Researcher: The target is a phage tail protein from Lachnospiraceae, possibly a single domain of it, and the binder is an antibody Fv.

Target sequence: MAKVYKTKSGDTWDIVAKEVYGDELYTSFLMGNNQKYLDYFIFPEGLLLEIQDKPDNDDDFLPDWRR

Starting design: VH: QVQLVQSGAEVKKPGSSVKVSCRASGGSFDGYLVSWVRQAPGQGLEWMGGIIQYYGFIHYAQKFQGRVTITADASTSTAYMELSSLRSEDTAVYYCARRGFIYSYDDGGPRPLGEYWGQGTLVTVSS VL: AIRMTQSPSSVSASVGDRVTITCRASQSIDDYLAWYQQKPGKAPKLLIYSASNLQSGVPSRFSGSGSGTDFTLTISSLQPEDFATYYCQQHNDLPRTFGPGTKVDIK

Structure prediction before any mutation:
């Protein structure tokens, strides 16, 4: 079942990743699943972010920017 | 106001590479999506890829995957786009673009990447 | 990638005319649609974001509407400075994609 996270005013991508996944390493995964919001740096109150289950494999998780 | 200033025009031979720079002034840039968009003569706009330096997020359009590298240097507020294995069809004006500042903001939606644009960099690929 | 189309590809119009340009997305993009104006030799200029929101400094004769897959840019009374090419662009998905453009020329 897909989860939804409602943003709080002042949230950032890494704050939300820490909150919902327990680890800021998942920031790029969160961003990749919410591509319509990539133009936000600091979130307003009330955006609905899609929270996908953690990937089973680190390769599925590996962000392109690392290279 | 944010200004994006790009490096100057270049003439390149097929098979070579080009690296275009885009320097932001008037504010920090590393938390914002910086996009690269090109336009061949008489043609429309084509998104190539983008970077959010603060999070290390990079995405390339599939057409350019393997030939484009986008990087950024937060200390100089400069983004770079490098395109390798140049062909004549890569002749185009290359733009950087990004959104503006969020001040304490709640007007109901994300701004698109293209609120601010660089002046464009003409890259001509000819033998 | 989400494919964007525009209609018409060009239009000839006189100063004072009402001009309507349409944009269609290959799948729903909700309201994550922007409109740009581009004049020869210049970078694009943002007119409309989130389908209907007028960018600061853009004259009120420009308006946008639509959601889902069908969108419209309207210039209520065309001015001499409005002769340009107009592009829609979706920002729902990566890669960001543009429509092919609509050229507005003097009749």
């Amino acid at each position: 079942m897909a989860k939804v996270y409602k943003t709080k005013s002042g949230d950032t991508w890494d704050i939300v990743a820490k909150e919902v996944y327990g680890d800021e390493l998942y920031t790029s995964f969160l961003m990749g699943n919410n591509q319509k919001y990539l133009d936000y740096f600091i979130f307003p109150e009330g955006l609905l972010l899609e929270i996908q289950d953690k990937p089973d494999n680190d390769d599925d998780f590996l962000p392109d920017w690392r290279r | 106001q944010v200004q994006l200033v790009q490096s100057g025009a270049e003439v390149k031979k097929p098979g070579s590479s080009v690296k275009v720079s885009c320097r932001a002034s008037g504010g920090s840039f590393d938390g914002y999506l910086v996009s690269w968009v090109r336009q061949a003569p008489g043609q429309g706009l084509e998104w190539m890829g983008g970077i959010i330096q603060y999070y290390g997020f990079i995405h390339y359009a599939q057409k350019f995957q393997g030939r484009v590298t986008i990087t950024a240097d937060a200390s100089t507020s400069t983004a770079y786009m490098e395109l390798s294995s140049l062909r004549s069809e890569d002749t185009a004006v290359y733009y950087c673009a990004r959104r503006g500042f969020i001040y304490s903001y709640d007007d109901g939606g994300p701004r698109p990447l293209g609120e601010y644009w660089g002046q464009g960099t003409l890259v001509t690929v000819s033998s | 990638a989400i494919r964007m189309t525009q209609s018409p590809s060009s239009v000839s119009a006189s100063v004072g005319d009402r001009v309507t340009i349409t944009c269609r997305a290959s799948q729903s993009i909700d309201d994550y649609l922007a409109w740009y104006q581009q004049k020869p030799g210049k970078a694009p200029k943002l007119l409309i974001y989130s389908a209907s929101n007028l960018q600061s400094g853009v004259p009120s004769r420009f308006s946008g509407s639509g959601s889902g897959t069908d969108f419209t840019l309207t210039i209520s009374s065309l001015q001499p400075e409005d002769f340009a090419t107009y592009y829609c662009q979706q920002h729902n998905d990566l890669p960001r994609t543009f429509g092919p453009g609509t050229k507005v020329d003097i009749k």

Where does the antibody sit?

Modeller: It covers a helical surface around Met31 and the loop from Gln35 to Pro44. Every structure and binding effect here is computed, not measured. Numbering is sequential along each chain; antibody residues carry VH or VL, and unprefixed residues are the target's.

Researcher: What do VH D106Y and VL Q55E do?

Modeller: Neither VH Asp106 in CDR-H3 nor VL Gln55 in CDR-L2 steadily touches the target. Predicted affinity increases greatly, and this design becomes the template for further changes. The replacements make no steady contact either, but VH Phe101 now lies against Asp39 and Tyr40, hydrogen bonding backbone to backbone with Asp39. VH Arg99 loses its bond to that backbone, and VH Ile102 leaves Tyr40. CDR-H3 may be settling differently, though neither change can be credited alone.

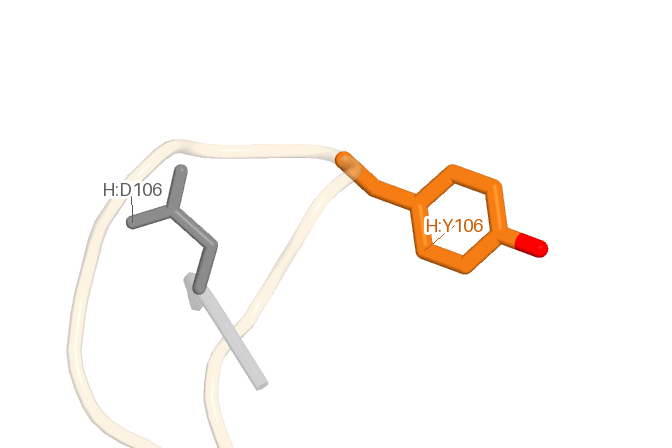
VH D106Y, with the old binder overlaid on the new pose, has the old side chain gray and the new orange; target residues, blue in close-ups, are too distant to appear. These views use one predicted model apiece and draw its polar contacts as dashes; the description keeps to bonds found in a majority of the models.

Researcher: And VL L94W?

Modeller: VL Leu94 in CDR-L3 rests against Gln35 and Leu38, and its backbone hydrogen bonds to Gln35. The change is expected to hurt badly, so leucine stays. The variant cannot be placed reliably, leaving its contacts unknown; tryptophan may be too bulky here.

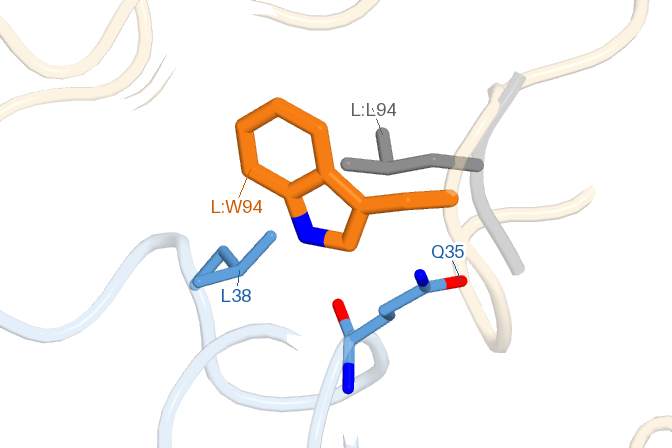
VL L94W is overlaid on the earlier design's pose, beside Gln35 and Leu38.

Researcher: What about VL N92R, in the same loop?

Modeller: VL Asn92 shares a backbone hydrogen bond with Lys36. Predicted affinity is about unchanged, and the template stands. Arginine keeps that bond, which needs no particular side chain and probably explains the tolerance. Elsewhere, VL Asp30 loses its salt bridge to Lys36 and VH Pro110 leaves Tyr40.

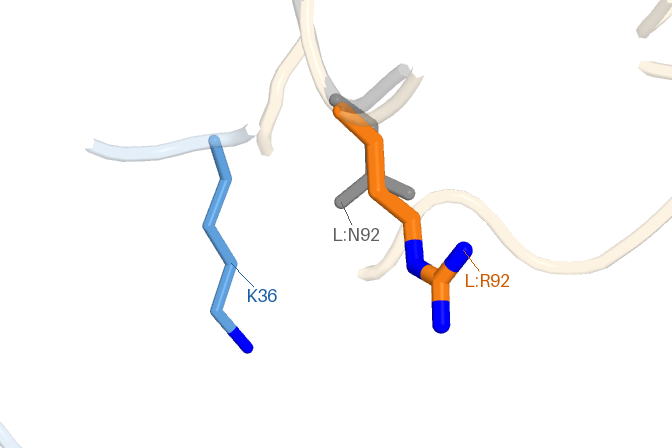
VL N92R is shown with Lys36.

Researcher: How do VH G31F and VL D93E fare?

Modeller: VH Gly31 in CDR-H1 grazes Tyr40 and Phe41, while VL Asp93 in CDR-L3 just reaches Gln35. The predicted effect is neutral, so neither is kept. Glutamate remains marginal. Phenylalanine meets Phe41 and CDR-H3 gains contacts, but VH Tyr32 and VH Tyr54 lose Phe41, suggesting an even trade.

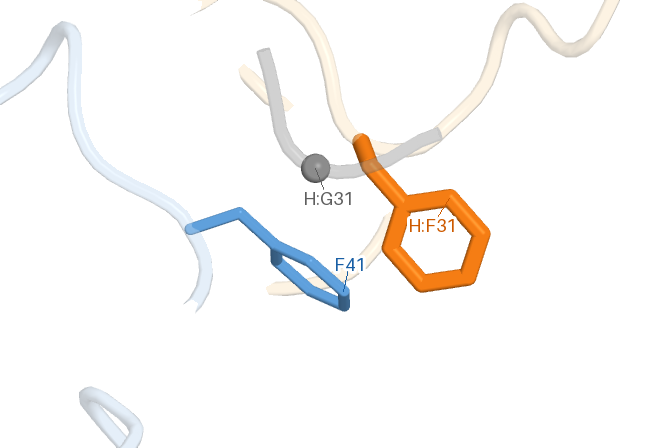
VH G31F is shown with Phe41.

Researcher: What happens with VH R99Y and VH F101R?

Modeller: In CDR-H3, VH Arg99 forms a salt bridge with Asp39, while VH Phe101 touches Asp39 and Tyr40 and bonds to the Asp39 backbone. Predicted affinity holds level, leaving the template in place. Tyrosine leans on Asp39, and the new arginine supplies a salt bridge while retaining the backbone bond and Tyr40 contact. The charge pairing seems simply to relocate.

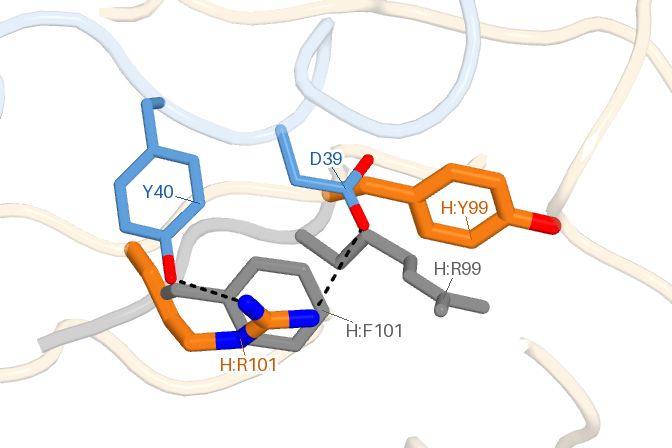
VH R99Y and VH F101R appear with Asp39 and Tyr40.

Researcher: And VH R99L with VH F101M?

Modeller: These replace the same partners of Asp39 and Tyr40. The pair is expected neither to help nor to hurt, and is set aside. Leucine scarcely reaches Asp39, while methionine preserves the backbone bond and both packing contacts. The salt bridge therefore looks dispensable, perhaps because pairing charges also means stripping away their water.

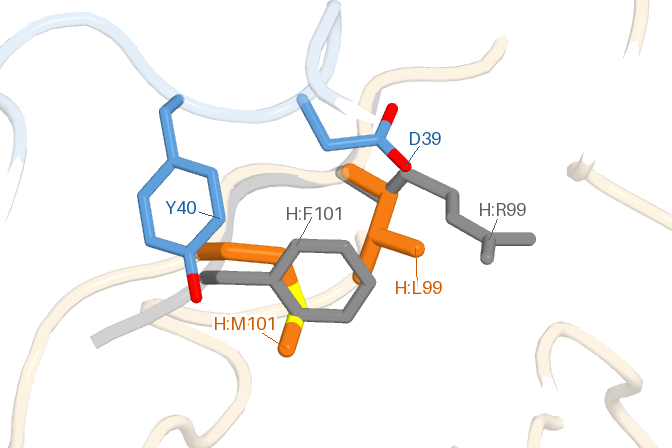
VH R99L and VH F101M appear with Asp39 and Tyr40.

Researcher: What does VH G31K do?

Modeller: VH Gly31 still only skims Tyr40 and Phe41. The predicted effect is positive, and lysine joins the template. It lies against Phe41, while VH Tyr103 loses Pro44. Phenylalanine also reached Phe41 in a design that gained nothing, so packing alone is an incomplete explanation. A positive charge may suit this acidic target.

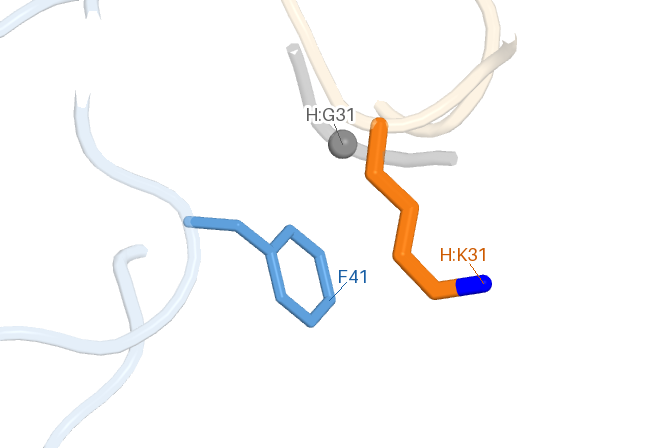
VH G31K is drawn beside Phe41.

Researcher: What about VH I102L with VL H91T?

Modeller: VH Ile102 in CDR-H3 has no lasting contact, and VL His91 in CDR-L3 brushes Gln35 and Lys36. Predicted affinity increases, and both changes enter the template. Threonine stays peripheral, but leucine nestles against Asp39 and Tyr40 and takes over the Asp39 backbone bond from VH Phe101. That phenylalanine gains Phe41, and VH Tyr103 gains Phe43 and Pro44. Leucine branches farther from the backbone than isoleucine, which may ease the loop's fit, though its contribution is not isolated.

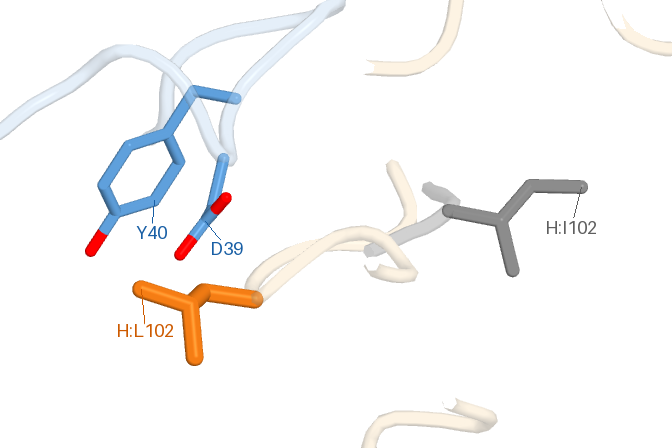
VH I102L appears with Asp39 and Tyr40, the old binder overlaid on the new pose.

Researcher: And VL D93E by itself?

Modeller: VL Asp93 makes only glancing contact with Gln35. The predicted effect is neutral, so aspartate stays. Glutamate touches just as lightly, although VL Arg96 gains a salt bridge to Asp39. Lengthening this acid apparently offers little.

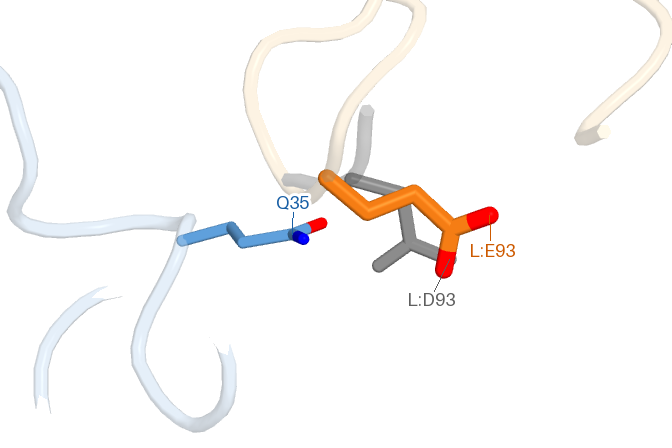
VL D93E is shown with Gln35.

Researcher: How about VH Y32H and VL N92Y?

Modeller: VH Tyr32 in CDR-H1 now lacks a steady contact, and VL Asn92 has its backbone bond to Lys36. Predicted affinity is essentially the same, and neither is adopted. Histidine finds no partner; tyrosine keeps the bond and adds packing against Lys36. Again, the backbone seems to matter most there.

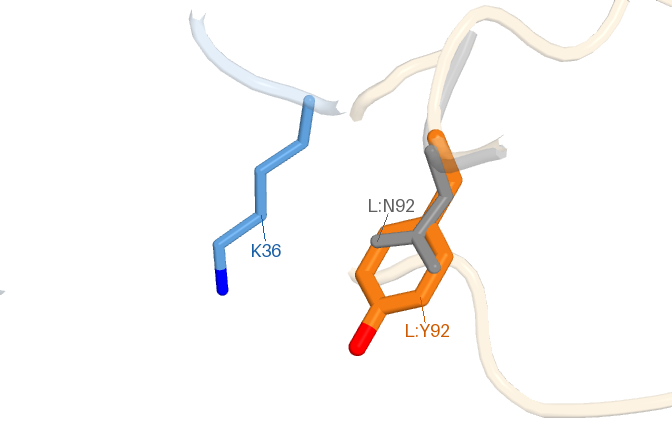
VL N92Y is drawn beside Lys36.

Researcher: What comes of VH S104G and VH G114V?

Modeller: Neither original CDR-H3 residue holds a target contact. The changes are expected to make no real difference and are dropped. Glycine grazes Ile42, valine stays out of contact, and VH Tyr105 loses Gly10. Both positions appear peripheral.

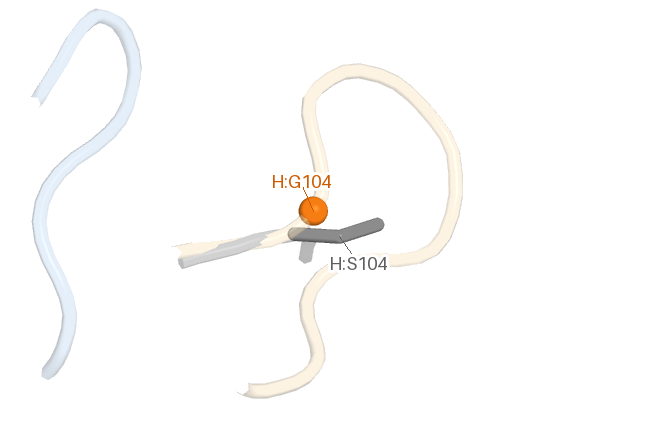
VH S104G has no target residue near enough to draw.

Researcher: And VH F57Y with VH Y103L?

Modeller: VH Phe57 in CDR-H2 covers Ser28, Met31, Gly32 and Leu38; VH Tyr103 in CDR-H3 spans Tyr40, Ile42, Phe43 and Pro44. With a neutral predicted effect, the template stands. The new tyrosine trades Leu38 for a hydrogen bond to Gln35, and leucine retains only Ile42. Gains elsewhere, including VH Phe101 returning to Asp39, may offset the losses.

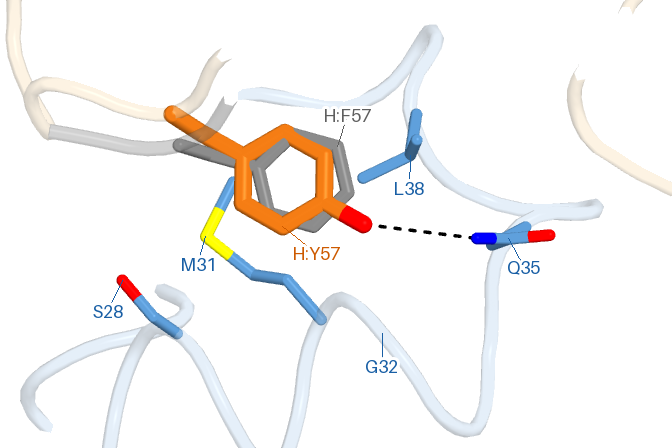
VH F57Y appears with Ser28, Met31, Gly32, Gln35 and Leu38.

Researcher: What do VH Y55R and VH L102V do?

Modeller: VH Tyr55 in CDR-H2 sits among Trp13, Asp14, Thr27, Met31 and Phe41, hydrogen bonding to Asp14. VH Leu102 touches Asp39 and Tyr40 and bonds to the Asp39 backbone. Predicted affinity decreases, so both originals stay. Arginine forms a salt bridge with Asp14 but gives up Trp13, Met31 and Phe41. Valine, branched near the backbone like isoleucine, holds no steady contact. Either loss could be responsible, and the salt bridge apparently cannot compensate.

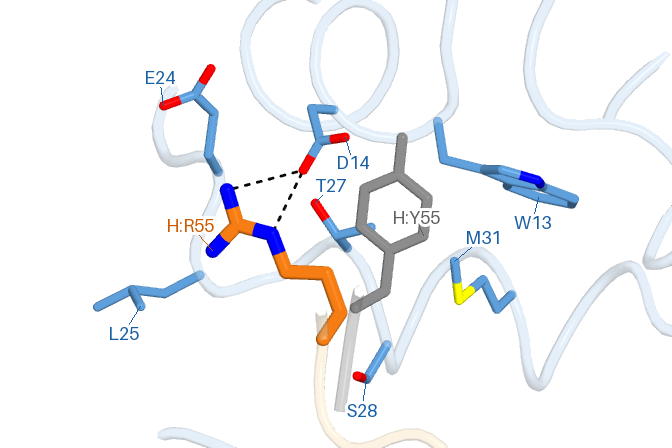
VH Y55R is shown with residues including Trp13, Asp14, Thr27, Ser28 and Met31.

Researcher: What about VH I52Y and VH F57W?

Modeller: Both original CDR-H2 residues touch Met31 and Leu38, with VH Phe57 also covering Ser28 and Gly32. The predicted effect is negative, and the pair is discarded. Tyrosine touches Met31 and Phe41 and bonds to the Tyr40 and Phe41 backbones, but leaves Leu38; tryptophan loses Gly32. The Asp39 backbone bond shifts from VH Leu102 to VH Phe101. Added bulk may disturb the fit despite the new bonds, though neither change can be singled out.

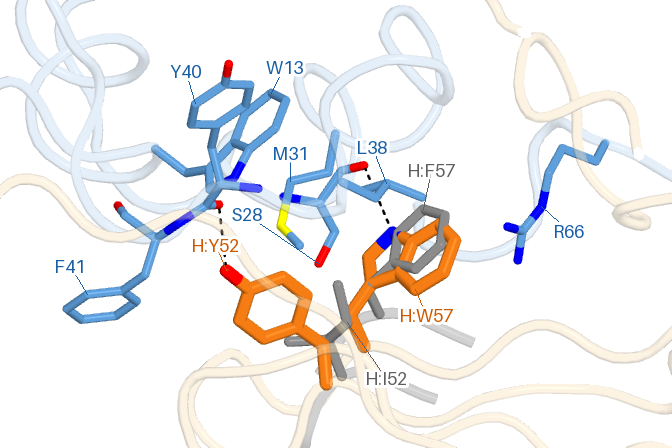
VH I52Y and VH F57W appear with residues including Ser28, Met31, Leu38, Tyr40 and Phe41.

Researcher: And VH F57Y paired with VH P112S?

Modeller: VH Phe57 covers that same patch, while VH Pro112 in CDR-H3 has no steady partner. Predicted affinity stays level, so the template is unchanged. Tyrosine again exchanges Leu38 for a Gln35 hydrogen bond, plausibly an even swap, and serine adds no contact.

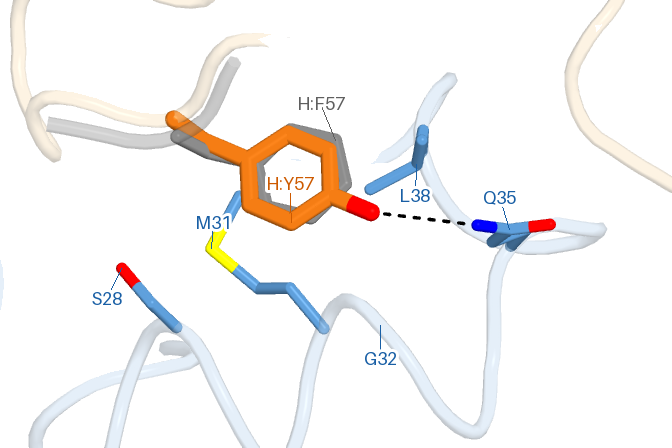
VH F57Y is drawn among Ser28, Met31, Gly32, Gln35 and Leu38.

Researcher: How does VH R111K fare?

Modeller: VH Arg111 in CDR-H3 makes no lasting target contact. The change is expected to be neutral and is not kept. Lysine makes none either, and probably substitutes easily because it preserves the charge.

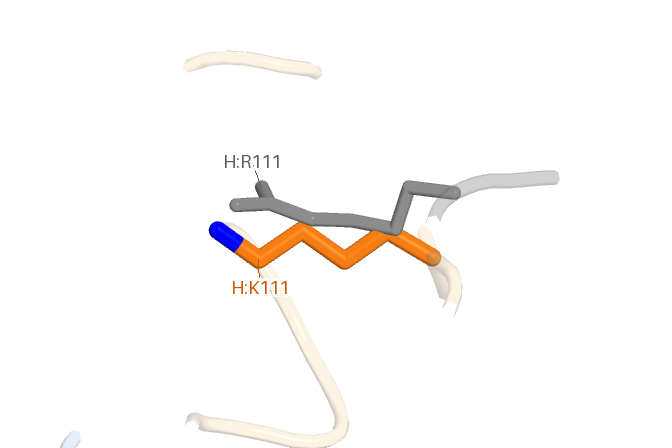
VH R111K is shown with no target residue in range.

Researcher: And VL N53Y?

Modeller: VL Asn53 in CDR-L2 does not steadily engage the target. Predicted affinity is about the same, so asparagine stays. Tyrosine likewise finds no partner, which likely explains the result, although VH Tyr103 loses Ile42.

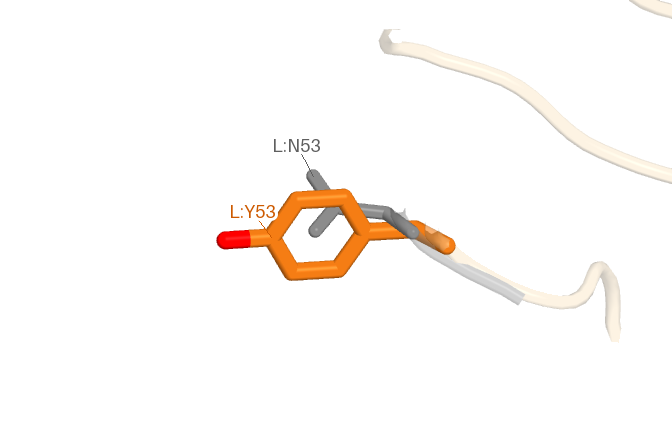
VL N53Y appears without any target residue close enough to draw.

Researcher: Which design comes out best overall?

Modeller: The one carrying VH G31K, VH I102L, VH D106Y, VL Q55E and VL H91T. Its predicted affinity increases greatly over the start, and its interface is modelled with confidence.

Final design: VH: QVQLVQSGAEVKKPGSSVKVSCRASGGSFDKYLVSWVRQAPGQGLEWMGGIIQYYGFIHYAQKFQGRVTITADASTSTAYMELSSLRSEDTAVYYCARRGFLYSYYDGGPRPLGEYWGQGTLVTVSS VL: AIRMTQSPSSVSASVGDRVTITCRASQSIDDYLAWYQQKPGKAPKLLIYSASNLESGVPSRFSGSGSGTDFTLTISSLQPEDFATYYCQQTNDLPRTFGPGTKVDIK

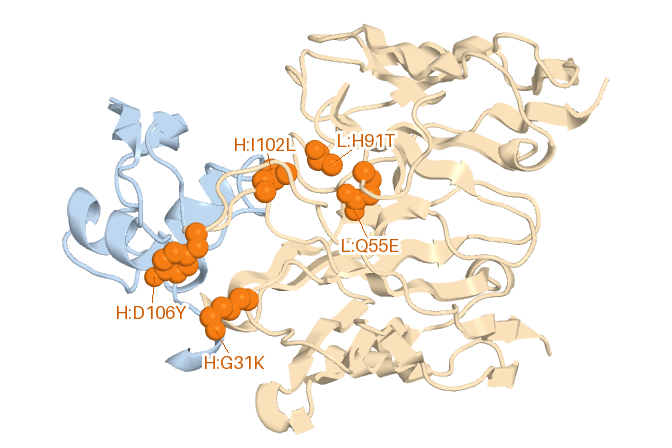
The final complex has the target pale blue, the binder pale orange, and side chains differing from the start as orange spheres.

Researcher: What does this target want from a binder?

Modeller: The predictions favor well-fitted nonpolar packing and backbone hydrogen bonds. Around Met31, they favor isoleucine at VH 52, tyrosine at VH 55, and phenylalanine or tyrosine at VH 57. Along Asp39 to Phe41, they favor a CDR-H3 backbone bond to Asp39, supplied in the best design by VH Leu102, with VH Lys31 against Phe41. VH 99, VH 101 and VH 103 tolerate different side chains. At Gln35 to Leu38, they favor leucine at VL 94, while VL 92 keeps its backbone bond with varied side chains.

They argue against tryptophan at VL 94, enlarging VH 52 and VH 57 together, and combining VH Y55R with VH L102V. An extra salt bridge or hydrogen bond does not reliably increase predicted affinity, while changes outside the contact surface can, possibly by repositioning a loop.